A tryptophan sits on one of the target's helices, just along from a cysteine, two glycines and a second cysteine, with a pair of methionines nearby. That patch is our binding site, and the target is an HMA domain-containing protein from an Elusimicrobiota bacterium. Every structure we will discuss is a model, so every effect on binding is a prediction rather than a measurement.

Here is the target sequence: MRKSVLWGMLLLGGLAVAAPVKKAAPLAPGGYGATLPAFVCGGCAEWVQGHLAKDKRLTGVAVDPASRALTFRVKPGAPVTAAELQKALDAAATQMGMGADYTMTELKARGR

And here is the starting design, a minibinder of 85 residues: SLFELFQGPGFEEKVREFVENASVDDVLRLVRELRGVVKRSKRARMVLFYLQQDIYDYRQEHPGSERARELKKISEFISEIYDEQ

The two are predicted to dock like this:
């Protein structure tokens, strides 16, 4: 008997891998957007924006609670990784102390 | 102590009513009280969280009002308290 049908085709089509960063490569300078899919607290947007804006490698940090979007720019010559950004978001959730989940998904360069 | 008003069940609705009706000075006084106990009181963290959310809701419902601008400054102070954690 034989079930030679490989699950190798379960490669996820790369789509599941597009969210997490496996390597801590610095982000190129420029604008970025990400989704915060579990972000449900409108009053927290200013907290998260202010927390991330302390990182001098970033500018233009904004959280829109209605679209659950995080946007920011990476300055030239100021390497920052997606993993460092995720750690900062996780720290913001922990400091607030209410069990918030600020996991990023769909981190993408936005062209500016 | 203003914080004692928010110890019992139903405190979430009391916090919303407080943001909507109390003087801005009293809201600020409550936040200062909560800052003093937030490291050791889960209820104080919860009241801070609901205050910030209810201030946000008030500002969406009353854009441009003087009270909304004053409450925004208190929300910014709540964020500074989170930074201290």
């Amino acid at each position: 008997m034989r079930k030679s049908v490989l699950w190798g085709m379960l490669l996820l089509g790369g789509l599941a891998v597009a969210a997490p960063v496996k390597k801590a490569a610095p982000l190129a300078p420029g604008g970025y957007g990400a989704t915060l899919p579990a972000f449900v607290c409108g009053g927290c947007a200013e907290w998260v924006q202010g927390h991330l804006a302390k990182d001098k490698r970033l500018t233009g940090v904004a959280v829109d609670p209605a679209s659950r979007a995080l946007t920011f720019r990476v300055k030239p010559g100021a390497p920052v990784t997606a993993a460092e950004l995720q750690k900062a978001l996780d720290a913001a959730a922990t400091q607030m102390g209410m069990g918030a989940d600020y996991t990023m998904t769909e981190l993408k360069a936005r062209g500016r | 102590s203003l914080f004692e008003l928010f110890q019992g069940p139903g405190f979430e609705e009391k916090v919303r009513e407080f943001v909507e009706n109390a003087s801005v000075d009293d809201v600020l006084r409550l936040v200062r009280e909560l800052r003093g106990v937030v490291k050791r009181s889960k209820r104080a963290r919860m009241v801070l969280f609901y205050l910030q959310q209810d201030i946000y809701d008030y500002r969406q419902e009353h854009p441009g009002s003087e009270r909304a601008r004053e409450l925004k400054k208190i929300s910014e102070f709540i964020s500074e308290i989170y930074d201290e954690q």

The binder meets the site mainly with its fourth and fifth helices. The fourth runs past the target's Cys41 to Glu46 and its Met96 and Met98, while the fifth faces the target's Trp47, Lys54 and Gln95. Substitutions are always in the binder, and each candidate is made from the best design so far, which we will call the template.

We begin with R45E, Q53N and Q85H together, and predicted binding is far weaker. In the template, Arg45 on helix four grazes the target from Gln95 to Met98, Gln53 hydrogen bonds to the backbone of the target's Gly42 and Gly43, and the terminal Gln85 rests against Gln95. The model cannot place this candidate with confidence. A shorter asparagine might fall short of those glycines, but we cannot separate that from the other two substitutions.

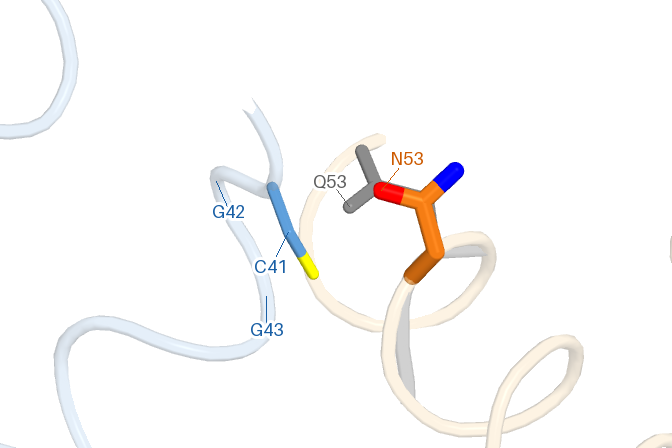
Q53N near the target's Cys41, Gly42 and Gly43, with the candidate laid onto the template's pose, the old side chain in gray, the new one in orange and target residues in blue. These views use one predicted model apiece and draw its polar contacts as dashes; some don't hold up in repeat predictions, and the text doesn't count them.

Next comes Y82L, which makes a much poorer predicted binder. Tyr82, on helix five, lies against the target's Trp47 and Met96 and makes a backbone hydrogen bond to Gln95. With leucine there, no reliable pose emerges. Leucine is hydrophobic, but it is smaller and has no flat ring, so it probably cannot cover the same surface.

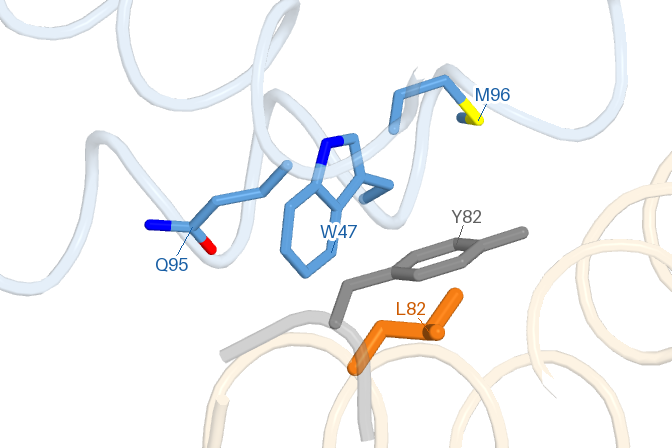
Y82L with the target's Trp47, Gln95 and Met96.

A candidate combining V37K, I74V and Y82F is far less likely to bind, by the model. Val37 on helix three and Ile74 on helix five make no steady contact with the target, so changes there might act through the binder's own fold. Phenylalanine keeps the ring that faced the target's Trp47 and Met96 but drops the hydroxyl. The complex is too uncertain to tell us which substitution matters.

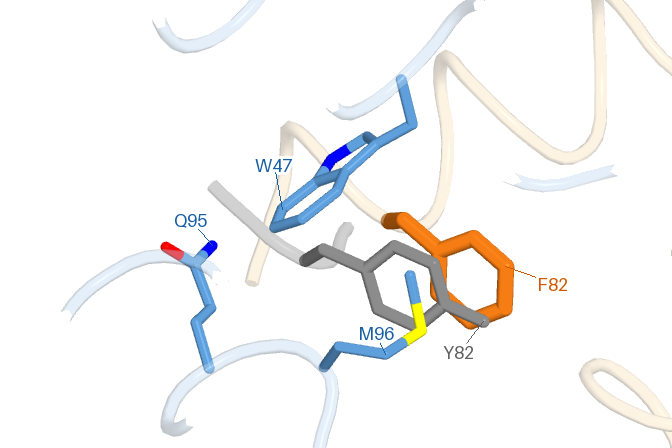
Y82F beside the target's Trp47, Gln95 and Met96.

With S79M, predicted binding becomes much stronger. Ser79 on helix five touches the target's Trp47, and methionine keeps that contact while reaching Glu46 as well. A long, flexible, nonpolar side chain plausibly fills space beside the indole ring that serine leaves open. Helix four adjusts too: Arg45 settles against the target's Gly97, and Gln53 gains contact with Cys41 and Gly43, though it gives up its hydrogen bond to Gly42. This candidate becomes the template.

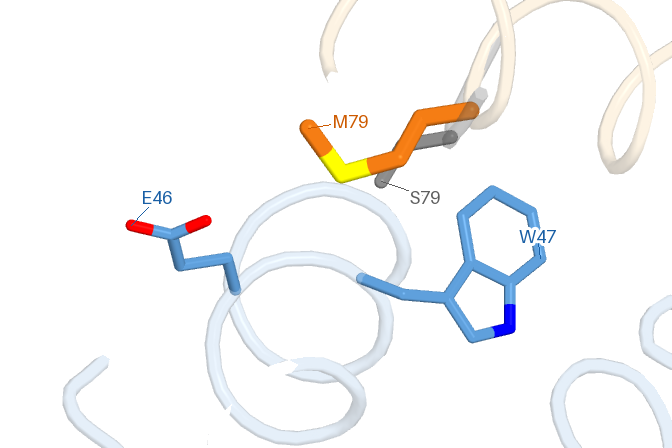
S79M with the target's Glu46 and Trp47.

Now take S41N, which leaves predicted binding about where it was. This position is in a binder loop, and neither serine nor asparagine makes steady contact with the target. Exchanging small polar residues away from the interface would be expected to matter little, and we keep the serine.

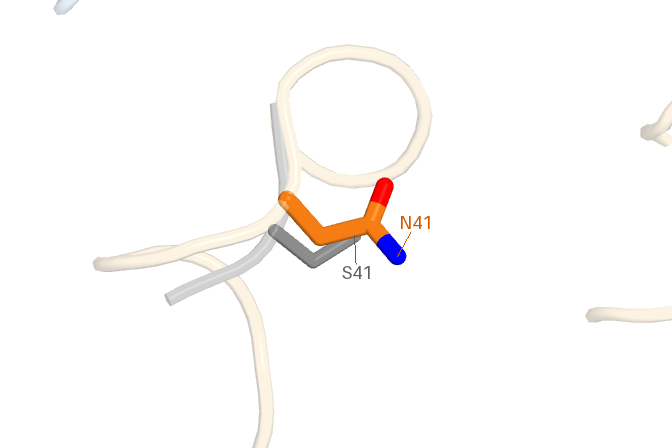
S41N, with no target residue close enough to be drawn.

For Y82M, the model finds binding far less likely. Where tyrosine lay against the target's Trp47 and Met96, we now have no dependable picture of the complex. Methionine suited position 79, beside the same tryptophan, but here a slender chain seems a poor replacement for a broad ring.

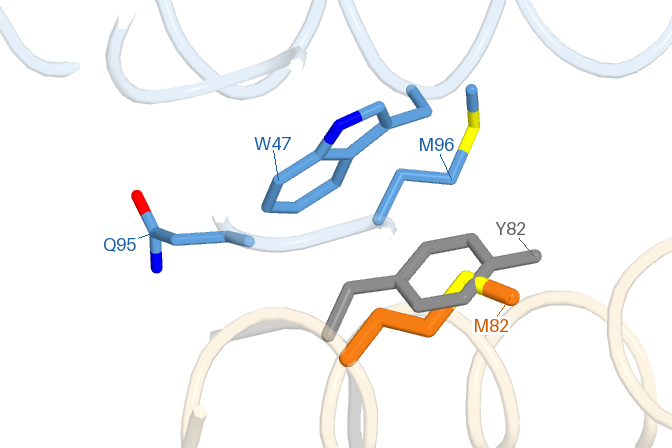
Y82M laid onto the template's pose, with the target's Trp47, Gln95 and Met96.

The substitution Q53I gives a much poorer predicted binder. Gln53 nestles against the target's Cys41 and Gly43 and hydrogen bonds to the Gly43 backbone. Isoleucine only brushes Cys41, and the binder's Phe49 loses its own contact with that cysteine. Glycine leaves the backbone accessible to a polar partner, and a short, branched hydrocarbon cannot supply the hydrogen bond, which probably explains much of the loss.

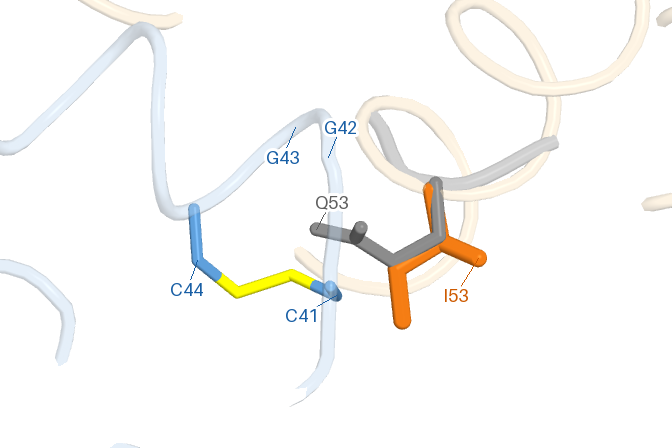
Q53I with the target's Cys41, Gly42, Gly43 and Cys44.

Further along helix four we try R59D, and predicted binding weakens sharply. Arg59 forms a salt bridge with the target's Glu46, whereas the aspartate candidate has no trustworthy pose. The likely reason is that we have removed a long, positive partner for the glutamate and put a like charge near it.

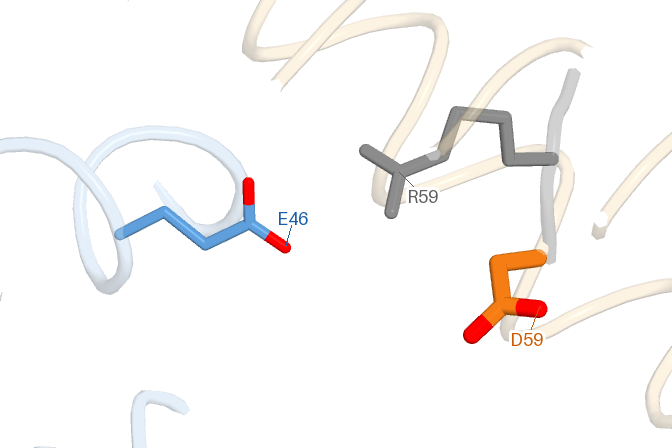
R59D and the target's Glu46.

With F49M, the candidate is a poorer predicted binder, though the drop is more moderate. Phe49 spans the target's Cys41, Cys44, Met96 and Met98, and methionine holds on to Met98 alone. Gln53 recovers its hydrogen bond to Gly42 but loses close packing with Gly43, and the binder's Tyr56 loses contact with Glu46. The ring appears to bridge this sulfur-rich patch in a way the narrower side chain cannot.

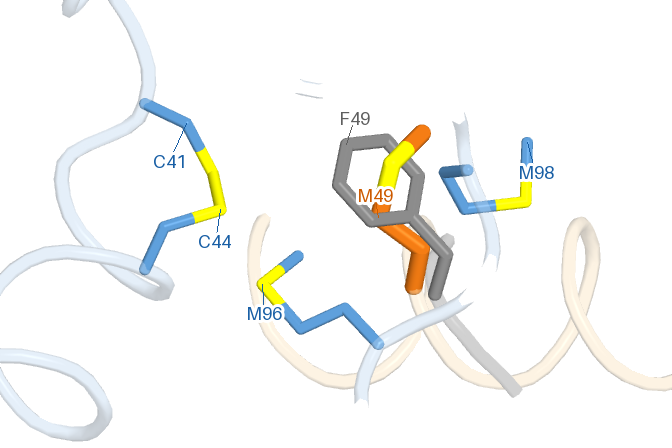
F49M among the target's Cys41, Cys44, Met96 and Met98.

Then we have R45T, M46F and D83R in one candidate, which is much less likely to bind, by the model. In the template, Arg45 touches the target's Gly97 and Met46 touches Met98. Asp83, on helix five, contacts Trp47, forms a salt bridge with Lys54 and makes a backbone hydrogen bond to Gln95. No convincing pose survives. An arginine facing that lysine is a reasonable suspect, but the other substitutions could contribute.

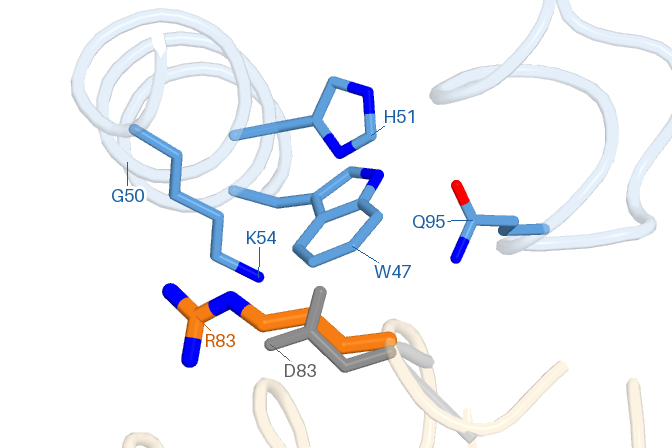
D83R laid onto the template's pose, with the target's Trp47, His51, Lys54 and Gln95.

When Y82F is made on its own, predicted binding is far weaker. Yet phenylalanine retains tyrosine's contacts with the target's Trp47 and Met96, along with the backbone hydrogen bond to Gln95. Elsewhere, Arg45 comes away from Gly97 and Gln53 packs less closely with Gly43. These contacts do not really explain so large a drop. We can only infer that the hydroxyl contributes, through its polarity or its extra reach.

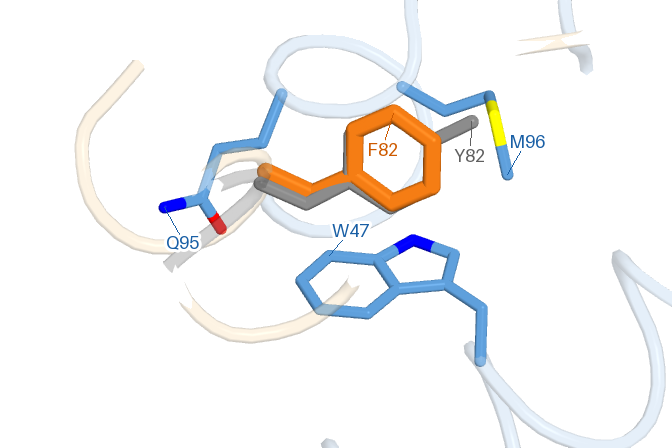
Y82F with the target's Trp47, Gln95 and Met96.

The candidate with R45K is about as likely to bind as the template, by the model. Lysine touches the target's Gly97 just as arginine does, although Gln53 again loses some packing with Gly43. Either long, positive side chain seems to serve here, and arginine stays.

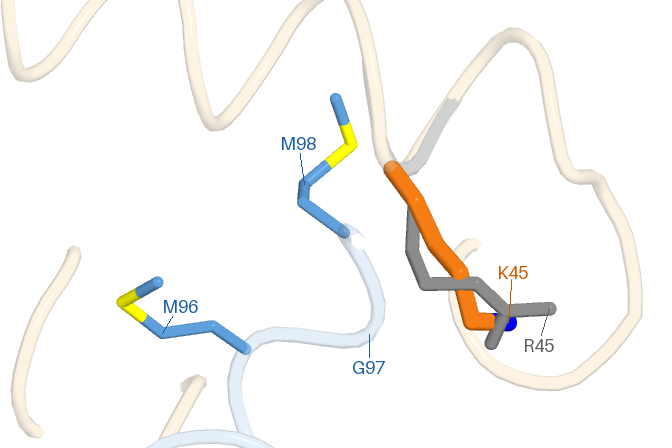
R45K near the target's Met96, Gly97 and Met98.

Back on helix five, D83E makes a better predicted binder. Glutamate keeps aspartate's contact with the target's Trp47 and the backbone hydrogen bond to Gln95. The salt bridge with Lys54 gives way to a packing contact, and a new hydrogen bond forms to His51. The extra methylene group apparently brings the carboxylate within reach of the histidine while preserving the negative charge. We carry Glu83 forward in the new template.

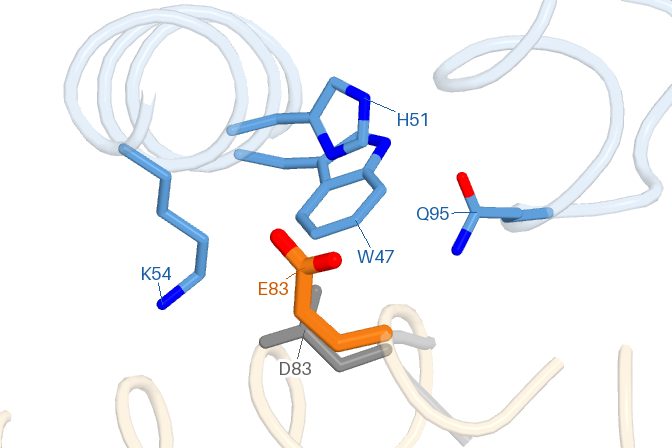
D83E with the target's Trp47, His51, Lys54 and Gln95.

Now consider Q52M, D54N and Y82W together, for which predicted binding is stronger. On helix four, Met52 touches the target's Gly43 as glutamine did, and the binder's position 54 has no steady target contact before or after. Trp82 keeps tyrosine's partners, Trp47, Met96 and Gln95. Like tyrosine, tryptophan is a large aromatic with a polar group, which may be why it is accommodated. The contacts do not reveal the source of the gain, so no single substitution gets the credit, and all three enter the template.

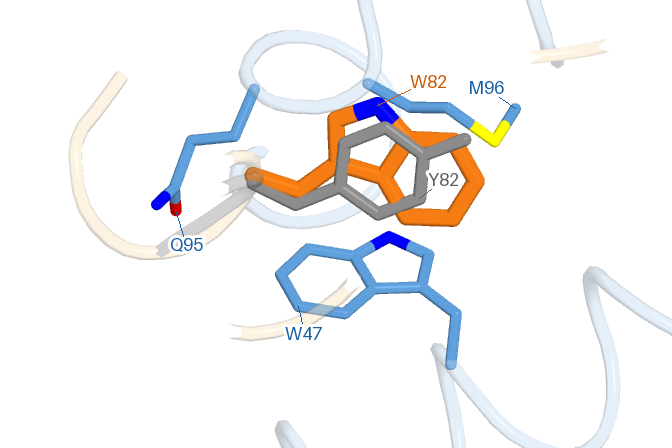
Y82W with the target's Trp47, Gln95 and Met96.

With R59Y we get a far poorer predicted binder. Arginine's salt bridge to the target's Glu46 is replaced by a glancing contact from tyrosine. The binder's Lys72 picks up a salt bridge to that glutamate, while Tyr56 loses touch with it. Since a neutral residue fares badly here, as an acidic one did, the positive charge at this position probably matters, and Lys72 does not seem to compensate.

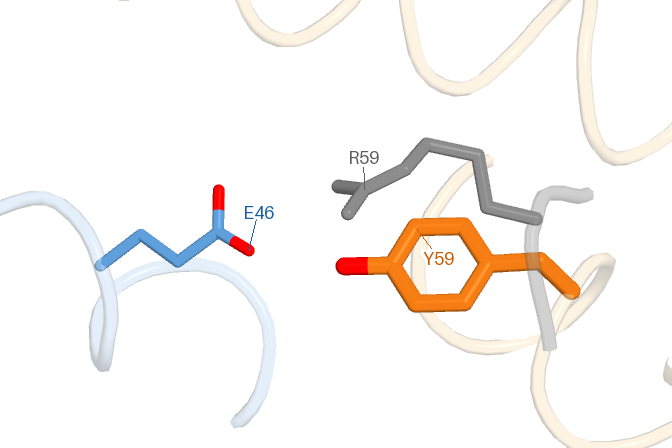
R59Y and the target's Glu46.

The substitution M52N leaves predicted binding essentially unchanged. Methionine rests against the target's Gly43, while asparagine only skims it. That suggests the contact contributes little, and that methionine was probably not the main source of the earlier gain. The template keeps Met52.

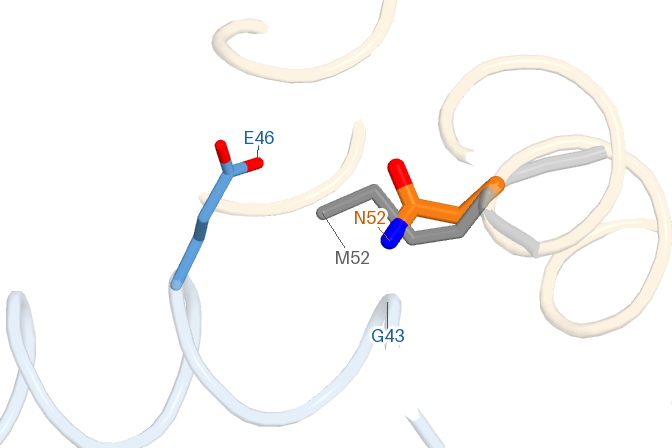
M52N near the target's Gly43 and Glu46.

Our best design overall therefore carries Q52M, D54N, S79M, Y82W and D83E. Its predicted binding is far stronger than that of the starting design, and the model is confident about its interface.

Here is its sequence: SLFELFQGPGFEEKVREFVENASVDDVLRLVRELRGVVKRSKRARMVLFYLMQNIYDYRQEHPGSERARELKKISEFIMEIWEEQ

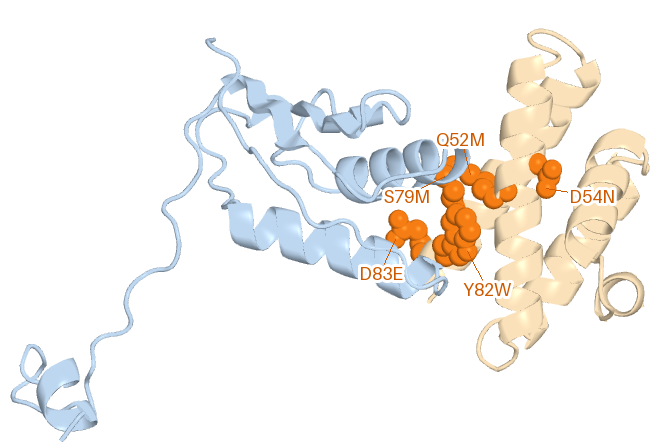
The whole final complex, with the target in pale blue, the binder in pale orange and the side chains that differ from the start as orange spheres.

So what does this target want from a binder? Around its Trp47, the predictions favor methionine at binder position 79 and a large aromatic with a polar group at 82, either tyrosine or tryptophan, the latter tried only alongside other substitutions. At 83 they favor glutamate, which reaches the target's His51 while staying close to Lys54.

Along helix four, they favor phenylalanine at 49 across the target's cysteines and methionines, glutamine at 53 to hydrogen bond with the Gly43 backbone, and arginine at 59 to pair with Glu46. The binder's Met46 and Tyr56 also line the interface, but neither was tested alone. There is some latitude at binder positions 41 and 52, and position 45 accepts lysine as well as arginine.

The predictions argue against leucine, methionine or phenylalanine at 82, against trading the ring at 49 for methionine, against a nonpolar replacement such as isoleucine at 53, and against giving up the positive charge at 59.